Side-chain swaps in a minibinder against a bacterial tetratricopeptide repeat protein

The site on this bacterial tetratricopeptide repeat protein poses a problem of mixed chemistry. Its helices present aromatic and aliphatic side chains among charged groups and amides. A binder has to cover nonpolar surface while making up for the water it strips from the polar groups nearby.

Target sequence: MGMRSMFSALVLAALLVPAPARAEPRDDARAQVEFGILMAQKGLWKEALYRWERAVQIDPTYAAAYNNLAVAYEHAGAFGKARQAYERALELEPTNVQIEQNYDLFREINDRAHSSSTR

Starting design, a minibinder of 94 residues: MEIDEIIEIFIKANGLDDSVNAKNIRKAAAILADDDATEEEKEKAIEKLRKIFKKNEKLLNILVKLLSLIANGDDDEEFRSKYGRRFLSDDDDE

The structures and binding effects described here are model predictions, and experiments might show otherwise.

In the starting model, binder helices 1 and 4 lie against the target surface around F35, L38 and M39. Binder helix 5 and the tail that follows it reach across target W45 toward N67, N68 and N102. Each variant makes one swap in the incumbent, the best binder so far, and a swap is carried forward only if it improves the prediction.

1. Variant R86I. Predicted outcome: loss of affinity. In the binder's tail, R86 forms a salt bridge with target E74, hydrogen bonds to target Y86 and N102, and lies against target V71. Isoleucine keeps the backbone hydrogen bonds and touches target Q98, but its side chain cannot make the polar links. Binder R85 takes over the salt bridge, which apparently does not make up the difference.

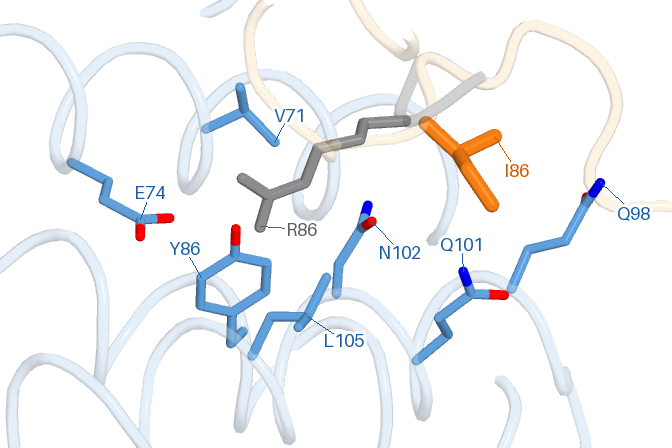
The R86I swap, with the old side chain in gray, the new one in orange and target residues, including V71, E74, Y86 and N102, in blue. In every panel, a dashed line is a polar contact in that particular model; a bond that most other predictions lack is treated as absent in the text.

2. Following L69E, predicted affinity for the target decreases sharply against the incumbent. L69, on binder helix 4, rests against target K42, whereas glutamate finds no lasting partner. The binder repositions, and its I6 and I9 lose their hold on target L38, E34 and F35. Although glutamate can pair with lysine, the useful feature of K42 here is probably the hydrocarbon part of its side chain.

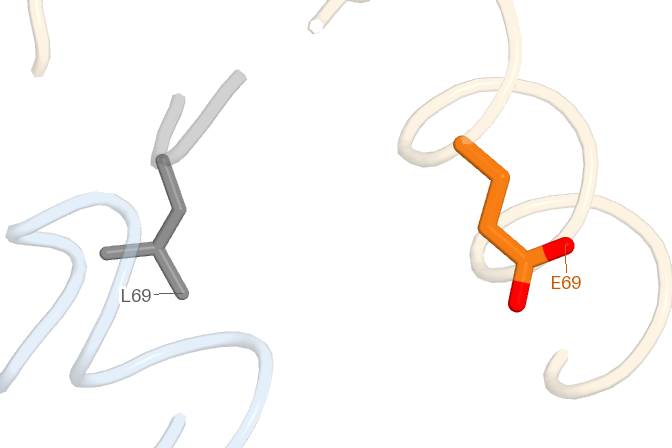
The L69E swap, with the old binder laid onto the new pose and no target residue near enough to draw.

3. In silico, the I62E variant's affinity declines steeply relative to the incumbent. I62, on binder helix 4, touches target E47. Glutamate instead reaches target F35 and M39 and forms a salt bridge with target R51. The cost of placing a carboxylate beside nonpolar residues, and near the like charge of E47, plausibly outweighs the new ion pair.

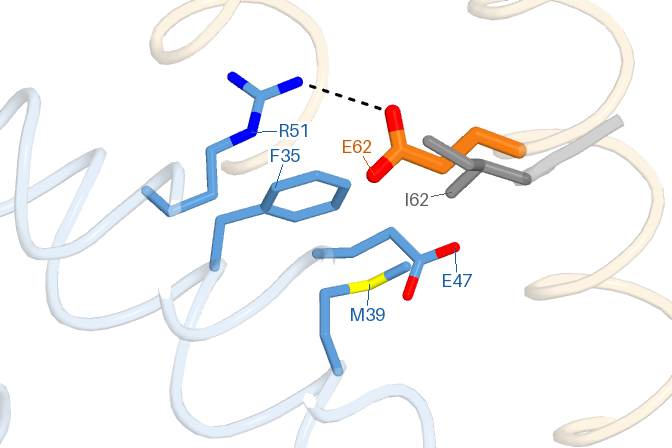
The I62E swap with target F35, M39, E47 and R51.

4. Variant L88Y. Predicted outcome: essentially no change in affinity. In the binder's tail, L88 sits against target A64, N67, Q98 and I99, while its backbone hydrogen bonds to target N68. Tyrosine reproduces these contacts, suggesting that there is room for a ring but little to gain from one. The incumbent keeps leucine.

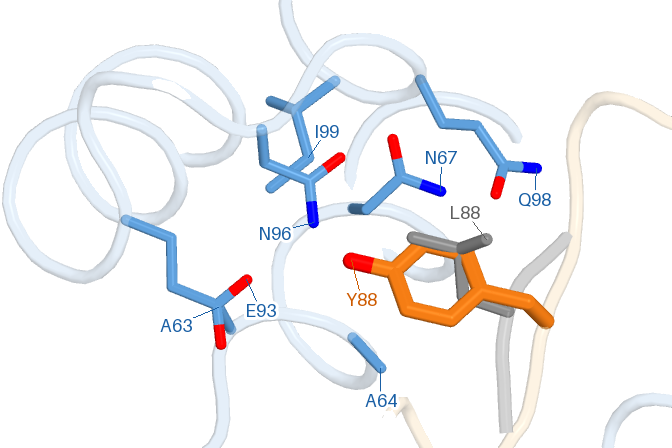
The L88Y swap among target residues including A64, N67, Q98 and I99.

5. Following R85H, modelled affinity stays at about the incumbent's level. Binder R85, also in the tail, engages target Q98 only through a backbone hydrogen bond, and histidine makes no persistent contact. Neither that bond nor the arginine side chain seems to contribute much. The swap is not adopted.

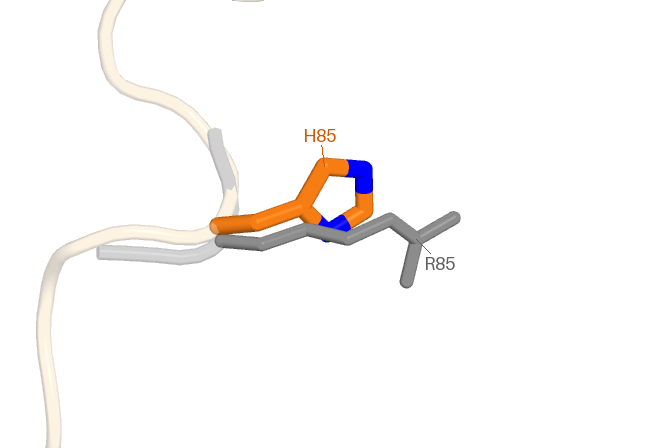
The R85H swap, with no target residue near enough to draw.

6. In silico, the L88H variant's affinity falls far below the incumbent's. Histidine retains the contact with target A64 and the backbone bond to target N68, and it adds a hydrogen bond to target Q98. It gives up leucine's close fit against target N67, Q98 and I99. The lost packing may contribute, but these contacts alone do not establish why the penalty is so large.

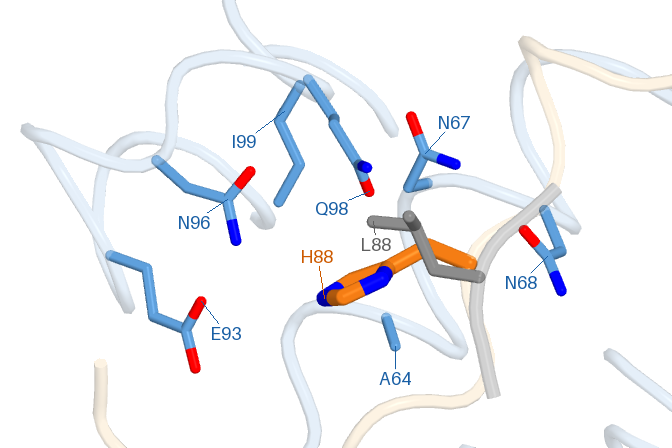
The L88H swap among target residues including A64, N67, N68, Q98 and I99.

7. Variant F79H. Predicted outcome: loss of affinity. F79, on binder helix 5, covers target A40, Q41 and W45. Histidine touches target Q41 and K42 but leaves A40 and W45, and the binder settles differently, losing helix 1 contacts. The smaller, more polar ring is probably a poorer partner for the alanine methyl group and the tryptophan ring.

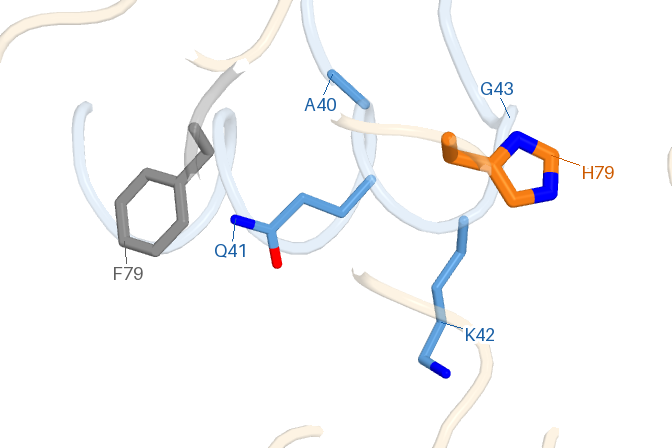
The F79H swap with target A40, Q41, K42 and G43, the old binder laid onto the new pose.

8. Following I62L, predicted affinity increases over that of the incumbent. Leucine preserves the contact with target E47 and also reaches target F35. Moving the side-chain branch one carbon outward appears to let this position meet the aromatic ring without the charge that glutamate brings. The gain comes despite the loss of a salt bridge between binder D75 and target K42, and the I62L design becomes the incumbent.

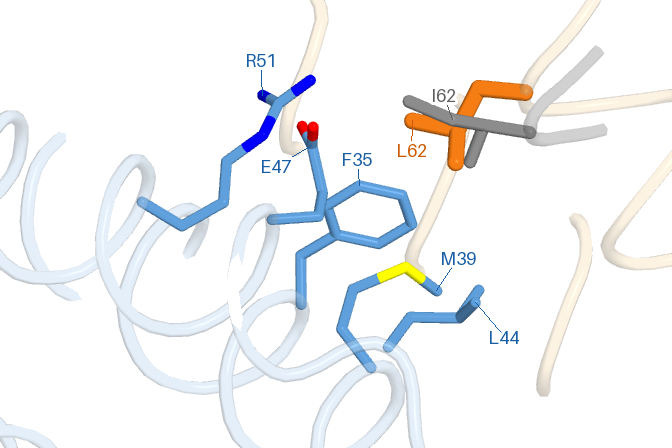
The I62L swap with target F35, M39, L44, E47 and R51.

9. In silico, the R86I variant's affinity, now on the I62L background, declines relative to the incumbent. Isoleucine again keeps the backbone bonds to target N67 and N102 while forfeiting the side-chain links to target E74, Y86 and N102. Binder F79 and Y83 also lose some packing. Agreement across both backgrounds supports the inference that arginine's reach and polar tip matter here.

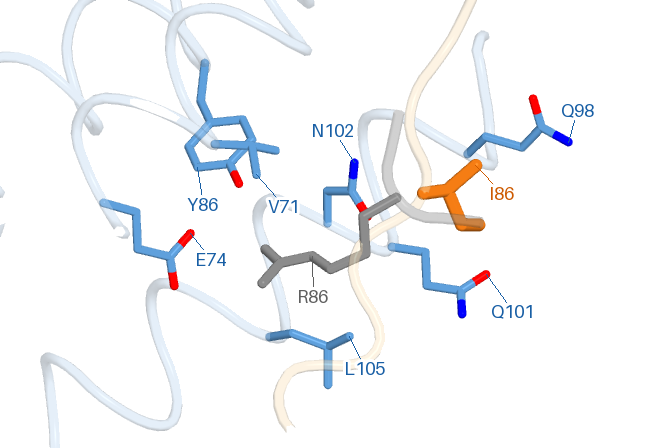
The R86I swap on the I62L background, with target residues including E74, Y86, Q98 and N102.

10. Variant L69A. Predicted outcome: a large loss of affinity. In this incumbent, binder L69 leans on target L44. Alanine makes no lasting contact, and the binder moves, with its I6 and I9 leaving their target partners. Since both a charged and a small neutral replacement fare badly, the position seems to need leucine's nonpolar bulk.

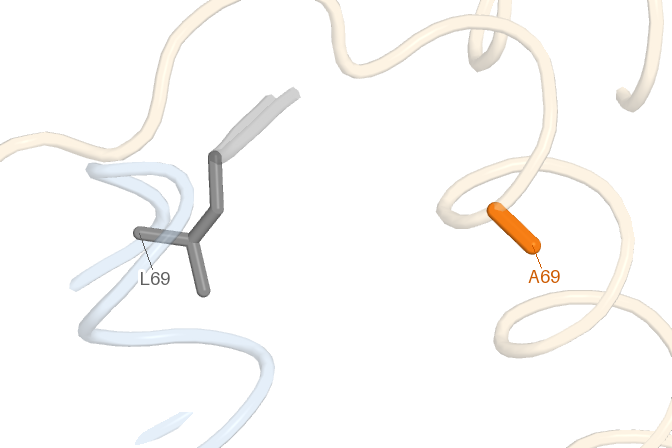
The L69A swap, with the old binder laid onto the new pose and no target residue near enough to draw.

11. Following L66A, computed affinity drops far below the incumbent's. L66, about a turn from L69 on binder helix 4, meets target M39. Alanine loses that contact, and the binder again takes up another position at the expense of helix 1 contacts. Leucine's fit here probably helps to seat both helices.

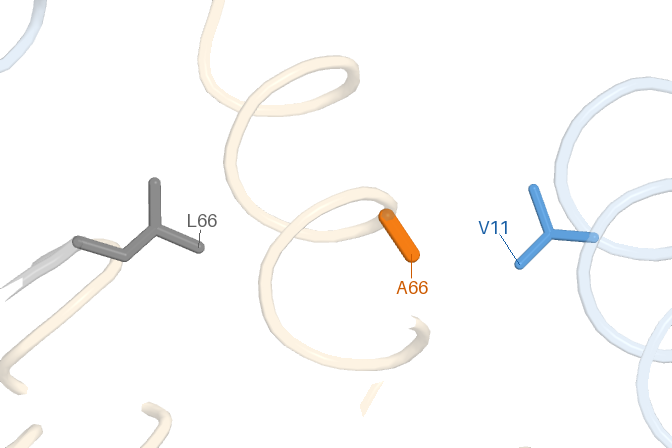
The L66A swap with target V11, the old binder laid onto the new pose.

12. In silico, the L66M variant's affinity declines sharply relative to the incumbent. Methionine is nonpolar and close to leucine in size, yet it too fails to hold target M39, and the binder is similarly displaced. Taken with the alanine result, this suggests that leucine's branched shape matters as well as its hydrophobicity.

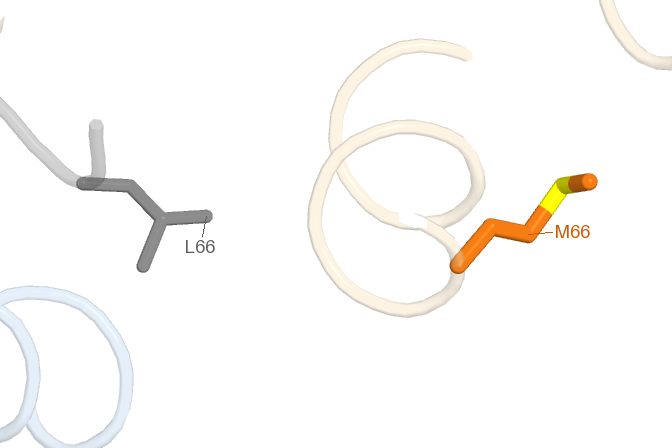
The L66M swap, with the old binder laid onto the new pose and no target residue near enough to draw.

13. Variant L88Q. Predicted outcome: about the same affinity. Glutamine stays against target A64 and Q98, keeps the backbone bond to target N68 and adds a hydrogen bond to target N96. Like histidine, it loses the packing against target N67 and I99, so neither that loss nor polarity alone explains histidine's penalty. Glutamine's flexibility and new bond may compensate, but the contacts leave this unresolved. Leucine is retained.

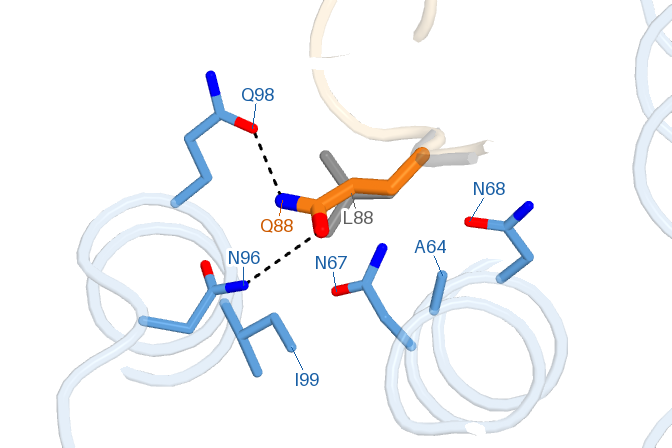
The L88Q swap among target residues including A64, N68, N96 and Q98.

14. Following A13R, predicted affinity decreases greatly against the incumbent. A13, on binder helix 1, nestles against target A31 and F35, with its backbone hydrogen bonded to target Q32 and R51. Arginine keeps none of this, and the binder is displaced. The long side chain probably cannot fit where the helices approach so closely, and its charge may also be unwelcome near target R51.

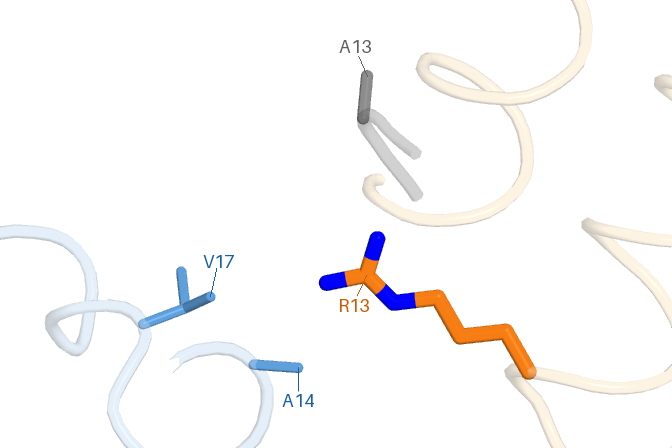
The A13R swap with target A14 and V17, the old binder laid onto the new pose.

15. In silico, the Y83L variant's affinity improves over the incumbent. Y83, in the loop after binder helix 5, touches target W45 and V71 and hydrogen bonds to target H75. Leucine gives up that bond and the V71 contact, and fits against W45 and H75. Meanwhile, binder D75 engages target Q41 and regains its salt bridge with target K42. The smaller side chain may let the surrounding segment settle more closely. The design carrying I62L and Y83L becomes the incumbent.

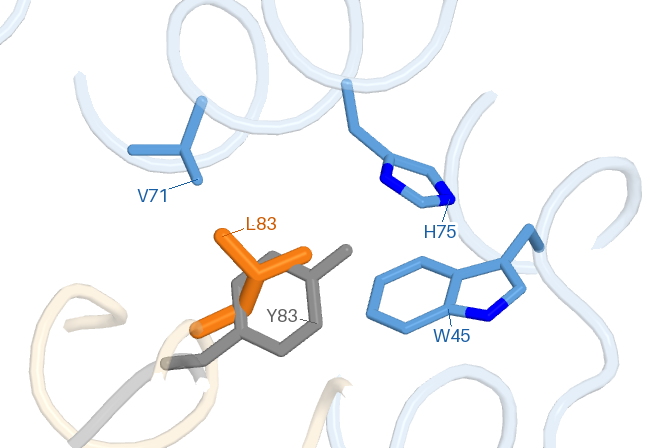
The Y83L swap with target W45, V71 and H75.

16. Variant K55L. Predicted outcome: a large loss of affinity. Neither lysine nor leucine at this binder loop position makes a persistent contact with the target. Elsewhere, binder D75 loses target Q41 and binder D76 loses target W45, while binder R85 gains a salt bridge with target E74. These changes do not readily explain the size of the loss. An indirect effect on the binder's own conformation is possible, and lysine stays.

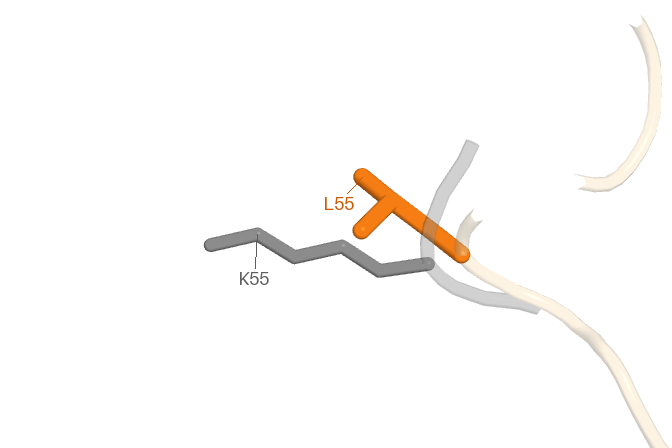
The K55L swap, with no target residue near enough to draw.

The best design overall carries I62L and Y83L. It is predicted to bind far better than the starting design, and its interface is modelled with confidence.

Final sequence: MEIDEIIEIFIKANGLDDSVNAKNIRKAAAILADDDATEEEKEKAIEKLRKIFKKNEKLLNLLVKLLSLIANGDDDEEFRSKLGRRFLSDDDDE

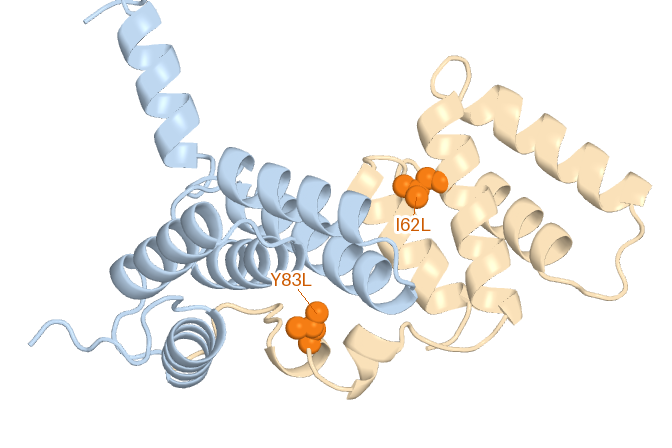
The whole final complex, with the target in pale blue, the binder in pale orange and the side chains changed by I62L and Y83L as orange spheres.

The predictions favor a closely fitted nonpolar face against target F35, L38, M39 and L44. On the binder, this means leucine at 62, 66 and 69 and a small residue, alanine, at 13. Binder I6, I9 and F10 complete that face in the model, although no swap tests them. Across the rest of the site, the predictions favor binder F79 and L83 against target W45, and binder R86 for the polar cluster of target E74, Y86 and N102. Binder F87, also untested, lies among target I37, W45, W52 and V71. There is more latitude at binder position 85, which accepts histidine, and at 88, which accepts tyrosine or glutamine.

The binder changes that the predictions disfavor are glutamate at 62 or 69, alanine at 66 or 69, methionine at 66, arginine at 13, histidine at 79 or 88, and isoleucine at 86. They also favor keeping lysine over leucine at 55, even though it has no lasting contact with the target.